Q: The target is a DUF3892 domain-containing protein from Bacillota, with this sequence: MEKEQFVAVRRNSDGDLIAFKSNTGKEYDYETAKELCEQGLISNAQTFKGKGGGTYIRGIVDGDKDNNLSNLPTF

The starting binder is an antibody Fv: VH: EVQLVQSGAEVKKPGESLKISCKGSGYIAINSEIAWVRQMPGKGLEWMGMIVPSDSIIRYSPSFQGQVTISADKSITTAYLQWSSLKASDTAMYYCARTRPDLPVVLAYWGQGTLVTVSS VL: DIVMTQTPLSSPVTLGQPASISCRSSQSLLDEDGDNELSWLQQRPGQPPRLLIYKASNRFSGVPDRFSGSGAGTDFTLKISRVEAEDVGVYYCMQSNDALRTFGGGTKVEIK

This is the structural model for those sequences.
């Protein structure tokens, strides 16, 4: 499968990332986006384990130390 | 949808059971770490344990392991703290707090607290 | 367990003057990403705690810029540049560099 790239994020009123939009125009809730990242299907994001053991999404650093998903525009 | 909303104050007797709740708003509460924190009267904060409902992870501080049960109902975005048999020493304020998925170990948001009073 | 030690226990301050609170951990709070996993919380009288600072030095949303955090490894400081009446309360540090989270004992800031 061709990898997608997250290009925008949705935040709730608290500022939490709750959804992602891909370069294909598809929108994913957090759990679906996490599954796609776990499968290696998103080029600019990956999953990671928090200290408590939960699995979350973060941006992949590809030579840019500011490659943070929070910098993406909102939709 | 900012708030964690906790169940109301409880007045109980030693030996009674109790289950208090912490309702998060929306889907994000399921994908967050939800922690329970005790504050005994006039004392500091004590981390009791946590749940990540989406990953089915529960952890307890050693001081609280076997003393309480932490659980969640994902369908109503609610976490619970429960005792099978209350003691007078359980008298305290109990807070829930949650992380954000992008700050997964930072207790960013706090409920209003549930005062539990256990006395004869 | 990572033990968190706060000093002072009480910090009486004249309005408009600075306050400084120290937190020391028994183990380094530096994680594998280079972040110090230390938070500062404020608890005003009769209120739940609220987050002020995360990762040692980042102000959380809505926190006034008179609050600043600094430090690394095992030694951390919260500063309030000009104490206001609304800053009265108890301040806690919290480490999250371990699955077992722990709080400092708290520092009471009060107006003298």
């Amino acid at each position: 499968m061709e990898k997608e790239q997250f290009v925008a994020v949705r935040r709730n009123s608290d500022g939490d990332l709750i959804a992602f939009k891909s370069n294909t125009g598809k929108e994913y809730d957090y759990e679906t986006a996490k599954e796609l990242c776990e499968q290696g299907l998103i080029s600019n994001a990956q999953t990671f384990k928090g200290k408590g053991g939960g699995t979350y999404i973060r941006g992949i650093v590809d030579g840019d130390k500011d490659n943070n998903l929070s910098n993406l525009p909102t939709f | 949808e900012v708030q964690l909303v906790q169940s109301g104050a409880e007045v109980k007797k030693p030996g009674e059971s109790l289950k208090i709740s912490c309702k998060g708003s929306g889907y994000i509460a399921i994908n967050s770490e939800i922690a329970w924190v005790r504050q005994m009267p006039g004392k500091g904060l004590e981390w009791m344990g946590m749940i990540v409902p989406s990953d089915s992870i529960i952890r307890y501080s050693p001081s609280f392991q076997g003393q309480v049960t932490i659980s969640a109902d994902k369908s109503i975005t609610t976490a619970y703290l429960q005792w099978s048999s209350l003691k007078a020493s359980d008298t305290a304020m109990y807070y829930c707090a949650r992380t954000r998925p992008d700050l997964p170990v930072v207790l960013a948001y706090w409920g209003q607290g549930t005062l539990v009073t256990v006395s004869s | 367990d990572i033990v968190m030690t706060q000093t002072p226990l009480s910090s009486p301050v004249t309005l408009g003057q600075p306050a400084s609170i120290s937190c020391r951990s028994s183990q380094s709070l530096l994680d594998e990403d280079g972040d110090n996993e230390l938070s500062w919380l404020q608890q005003r009288p009769g209120q739940p705690p609220r987050l002020l600072i995360y990762k040692a030095s980042n102000r959380f949303s809505g926190v006034p810029d008179r609050f600043s955090g600094s430090g690394a490894g095992t030694d951390f400081t919260l500063k309030i540049s000009r104490v206001e009446a609304e800053d009265v309360g108890v301040y806690y540090c919290m480490q999250s560099n371990d699955a077992l989270r722990t709080f400092g004992g708290g520092t009471k800031v009060e107006i003298k």

What is the site like?

A: It spans a loop carrying acidic D14 and D16, a helix with Y30 and K34, and a glycine-rich stretch around K51. Those are target residues; binder residues carry HC or LC for heavy or light chain, numbered sequentially along each. All structures and binding outcomes here are computed predictions, not measurements. Each variant is built on the incumbent, the best design so far, and compared with it.

Q: After HC N31F, does the binder attach better than before?

A: Yes, it is predicted to attach far better, and this variant becomes the incumbent. In CDR-H1, HC N31 rests against Y30, while phenylalanine reaches both Y30 and E31. The larger ring probably covers this helix surface more fully. Elsewhere, HC I28 gains contact with Y30, and HC D102 meets L17 and forms a salt bridge with R11.

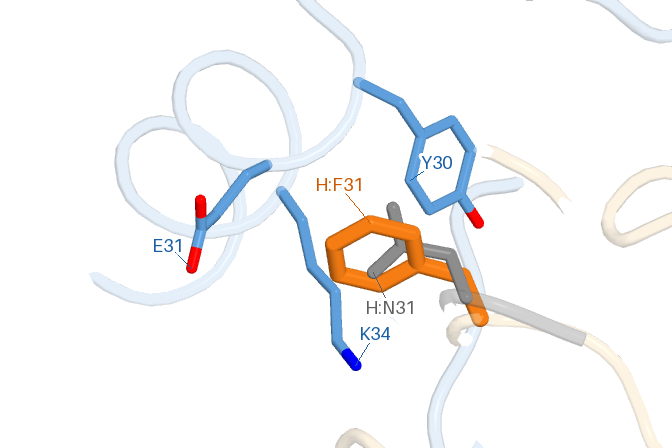
HC N31F, with the old side chain gray, the new one orange, and target Y30, E31 and K34 blue. Each close-up shows one of several predicted models, with close polar atoms joined by dashes; the description keeps to bonds found in a majority of the models.

Q: Would the HC R59K variant bind better or worse than the incumbent?

A: Neither; the prediction is about the same, so arginine stays. Both side chains lie against G52 from CDR-H2, but lysine lacks the hydrogen bond to its backbone. That bond seems to add little.

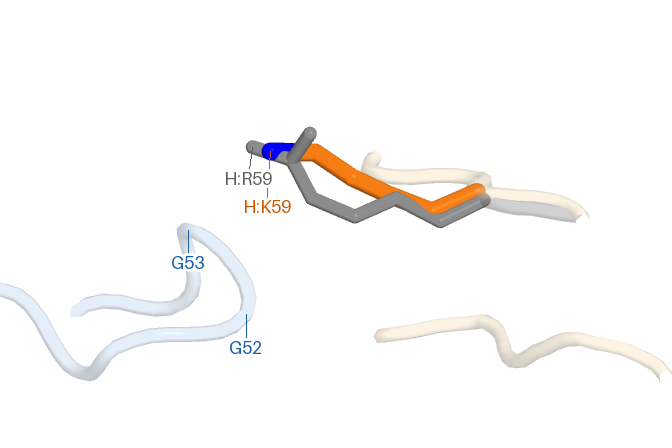
HC R59K beside target G52 and G53.

Q: Would the HC V105E variant bind less well than the incumbent?

A: No, it is expected to bind better, and the mutation is kept. In the incumbent, HC V105 in CDR-H3 has no stable contact with the target. Glutamate settles against G50 and K51 and hydrogen-bonds to the K51 backbone. LC D31 also gains a salt bridge with K51, and HC E1 a hydrogen bond to S13. An acidic, polar side chain plausibly suits exposed backbone beside a lysine.

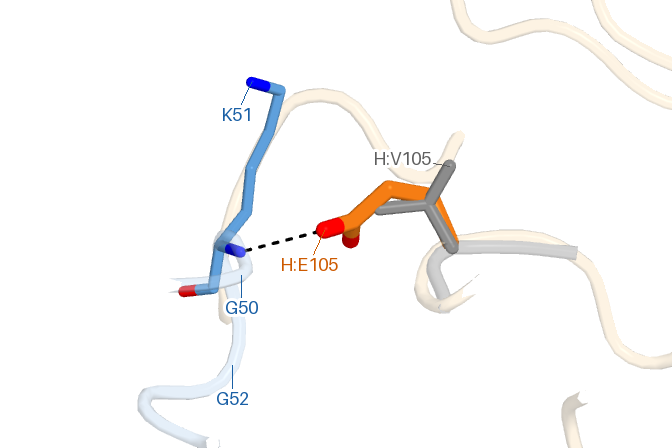
HC V105E with target G50, K51 and G52.

Q: Which direction does affinity move with LC D98Q?

A: Predicted affinity stays put, and so does the incumbent. The aspartate in CDR-L3 makes no lasting contact, and glutamine only grazes K51, so this position appears too peripheral for the swap to matter.

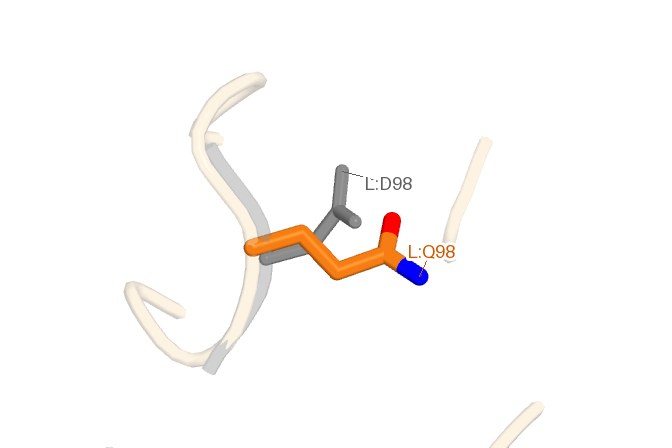
LC D98Q, with no target residue near enough to be drawn.

Q: Which way does binding move with HC D55T?

A: Downward in the prediction, so aspartate is retained. From CDR-H2, HC D55 forms a salt bridge with K34 and a hydrogen bond to the backbone of target T55. Neutral threonine holds neither, which probably explains the drop. The bond from HC E1 to S13 also goes.

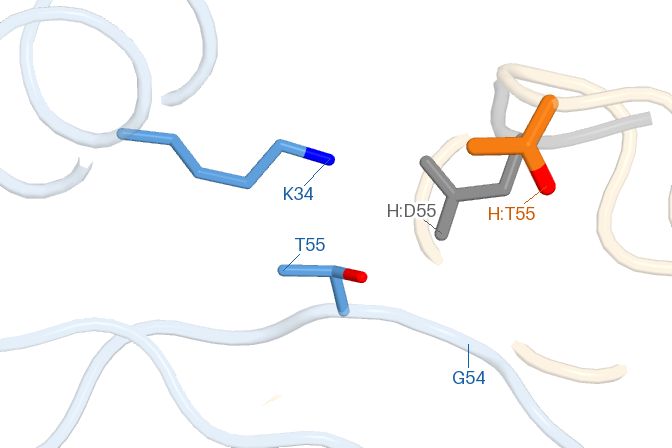
HC D55T near target K34, G54 and T55.

Q: Is HC I28S predicted to strengthen or weaken binding?

A: To weaken it, and the variant is set aside. The isoleucine in CDR-H1 nestles against D16, I18 and Y30. Serine still meets D16 and hydrogen-bonds to it and to N12, but gives up I18 and Y30. Although contacts also shift elsewhere, the likely lesson is that new polar bonds do not repay the lost hydrophobic packing.

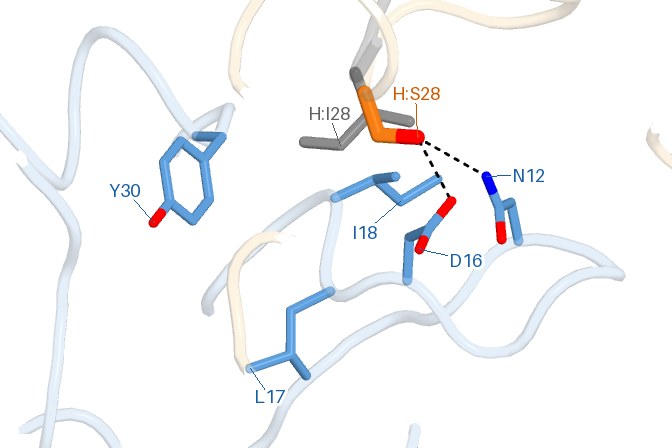
HC I28S among target N12, D16, I18 and Y30.

Q: Does the binder attach better after HC R98D?

A: No, it is modelled to attach far less well, so the incumbent stands. HC R98 in CDR-H3 forms a salt bridge with D16, whereas aspartate finds no stable partner. HC I28 also loses its hold on D16 and Y30. Reversing the charge beside an acidic loop is probably the cause, and a new salt bridge from HC R100 to D16 does not rescue it.

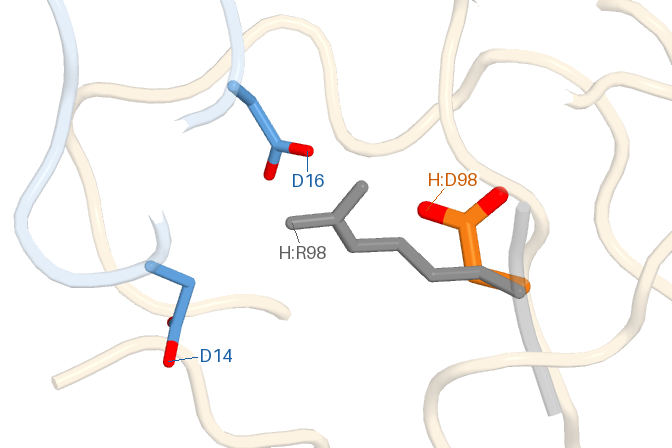
HC R98D with target D14 and D16.

Q: Would HC P101N bind better or worse than the incumbent?

A: Better, by prediction, and it becomes the incumbent. Proline in CDR-H3 leans on Y30 and Y56. Asparagine keeps Y30, trades Y56 for L17, and hydrogen-bonds to the L17 backbone. Proline cannot donate a hydrogen bond and restricts the loop's shape, so both the new bond and the added freedom may help.

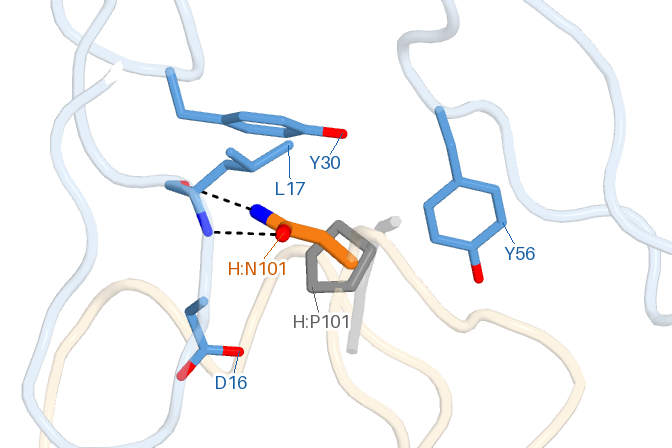
HC P101N among target D16, L17, Y30 and Y56.

Q: Would HC N101E bind less well than the incumbent?

A: Yes, far less well in the prediction, so asparagine stays. Glutamate preserves the contacts with L17 and Y30, including the backbone hydrogen bond, but presses a negative charge against D16. The salt bridge from HC R98 to D14 also disappears. Repulsion seems to outweigh what is preserved.

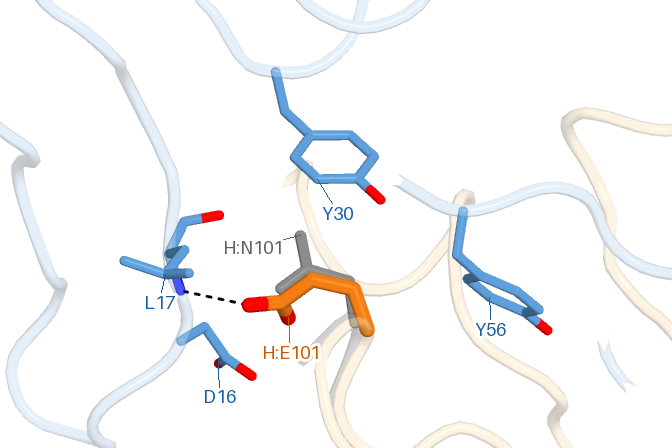
HC N101E with target D16, L17, Y30 and Y56.

Q: Where does affinity go with LC A99Y?

A: Nowhere; computed affinity is about level, and alanine remains. Either residue in CDR-L3 merely brushes K51 and G52, so the large ring apparently finds nothing to fill. HC R59 loses its packing against G52, and LC D31 against K51, without evident cost.

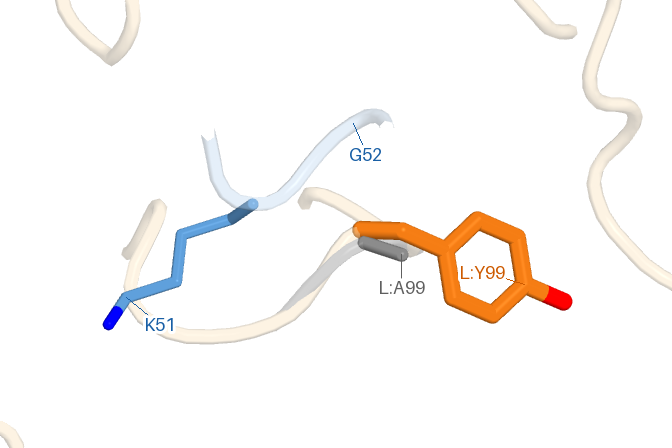
LC A99Y near target K51 and G52.

Q: Which direction does binding move with LC D33W?

A: Predicted binding stays flat, and the mutation is not adopted. The CDR-L1 aspartate forms a salt bridge with R58, while tryptophan lies against F48 and R58. LC D31 also loses its grip on K51. The added packing may roughly offset the lost charge pairing.

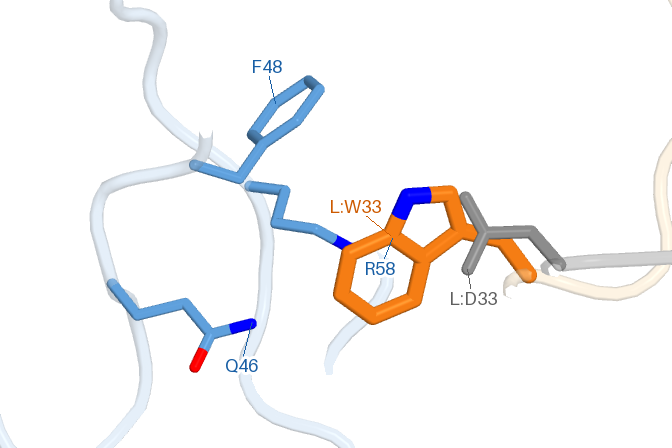
LC D33W beside target Q46, F48 and R58.

Q: Is HC N101K predicted to strengthen or weaken binding?

A: To weaken it, so the incumbent holds. Lysine gains a salt bridge to D16, bonds to it through its own backbone, and touches Y30 and Y56, but abandons asparagine's contacts with L17. Meanwhile HC I28 loses D16, and HC R98 its bridge to D14. A complementary charge apparently cannot make up for a long side chain that unsettles its neighbours.

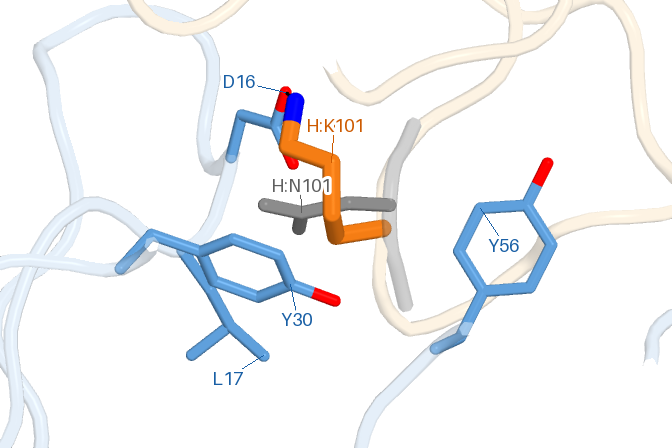
HC N101K among target D16, L17, Y30 and Y56.

Q: After HC R59N, does the binder attach better?

A: No, it is predicted to attach about as before, and arginine is kept. Asparagine still hydrogen-bonds to the G52 backbone but no longer packs there, and LC D31 lets go of K51. Neither loss appears to matter much.

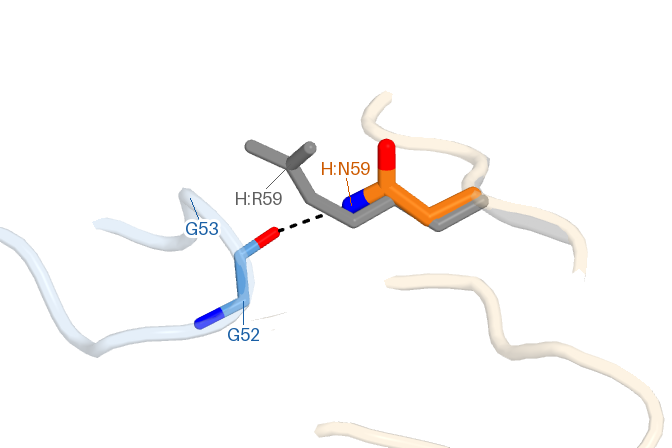
HC R59N with target G52 and G53.

Q: Would HC E105R bind better or worse than the incumbent?

A: Worse, as modelled, so glutamate carries forward. Arginine still touches K51 but brings a positive charge close to it, losing the backbone hydrogen bond and the G50 contact. LC D31 also parts from K51, while HC N101 gains contact with D16. Repulsion is a likely cause, consistent with glutamate outperforming valine here.

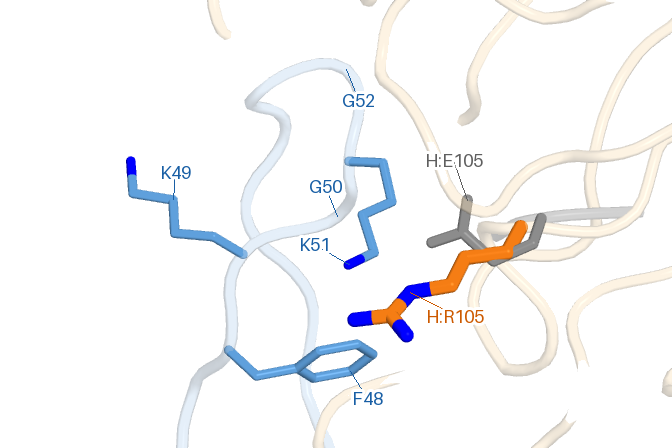
HC E105R beside target F48, G50, K51 and G52.

Q: Would HC R100Y bind less well than the incumbent?

A: Yes, it is expected to bind less well and is dropped. HC R100 in CDR-H3 touches G15 and sits near the like-charged R11. Tyrosine removes that repulsion, contacts D14 and G15, and hydrogen-bonds to the D14 backbone, while LC D33 gains a salt bridge with K65. These changes look favorable, so the contacts do not explain the result.

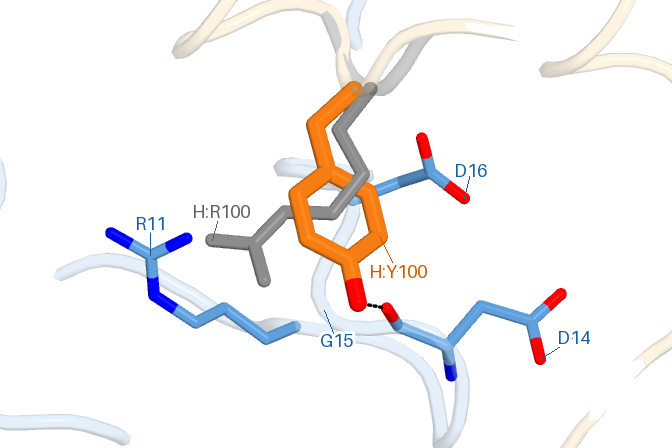
HC R100Y near target R11, D14, G15 and D16.

Q: Which direction does affinity move with HC I57T?

A: Predicted affinity holds steady, leaving the incumbent in place. Isoleucine and threonine both rest on G53 from CDR-H2, so a smaller branched side chain seems sufficient. HC V52 loses contact with G54, and HC D55 its salt bridge with K34, which suggests that this bridge alone does not account for the HC D55T result.

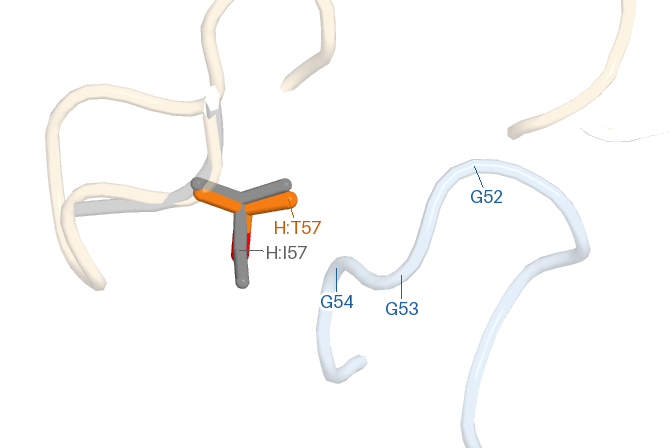
HC I57T with target G52, G53 and G54.

Q: Is HC R59Q predicted to strengthen or weaken binding?

A: Neither; predicted binding is about the same, and arginine remains. Glutamine keeps the hydrogen bond to the G52 backbone without arginine's packing. Together with lysine and asparagine, it points to a position tolerant of different polar side chains.

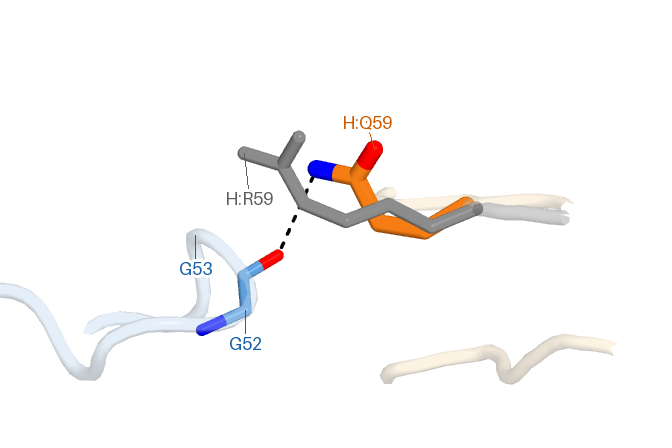
HC R59Q beside target G52 and G53.

Q: Which design is best overall?

A: The variant combining HC N31F, HC P101N and HC V105E, which is predicted to bind far better than the start and has a confidently modelled interface. Its sequence is: VH: EVQLVQSGAEVKKPGESLKISCKGSGYIAIFSEIAWVRQMPGKGLEWMGMIVPSDSIIRYSPSFQGQVTISADKSITTAYLQWSSLKASDTAMYYCARTRNDLPEVLAYWGQGTLVTVSS VL: DIVMTQTPLSSPVTLGQPASISCRSSQSLLDEDGDNELSWLQQRPGQPPRLLIYKASNRFSGVPDRFSGSGAGTDFTLKISRVEAEDVGVYYCMQSNDALRTFGGGTKVEIK

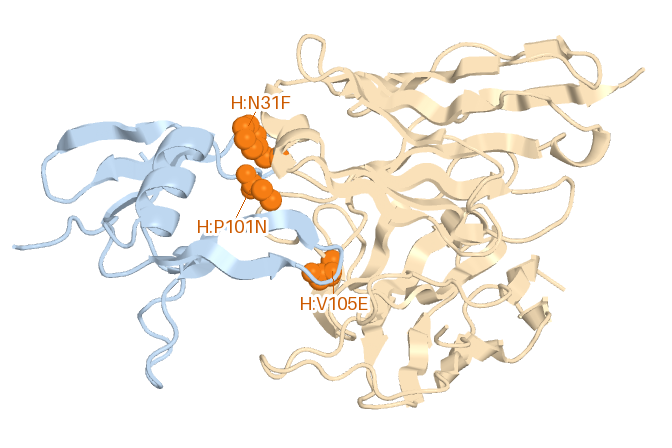
The whole final complex, with the target pale blue, the binder pale orange, and side chains that differ from the start as orange spheres.

Q: What does this target want from a binder?

A: The predictions favor hydrophobic packing around Y30, with an aromatic ring at HC 31 and isoleucine over serine at HC 28. They favor charges matched to each patch: arginine at HC 98 facing D14 and D16, glutamate at HC 105 beside K51, and aspartate at HC 55 reaching K34 and the backbone of target T55. At HC 101 they prefer a compact, neutral amide that bonds to the L17 backbone, and at HC 100 arginine over tyrosine, for unclear reasons.

The mutations tried at HC 57, HC 59, LC 33, LC 98 and LC 99 make little predicted difference. The largest predicted penalties come from acids near D16, at HC 98 or HC 101. The predictions also argue against arginine at HC 105, lysine at HC 101, and assuming that a new hydrogen bond or salt bridge is worth the contacts it displaces.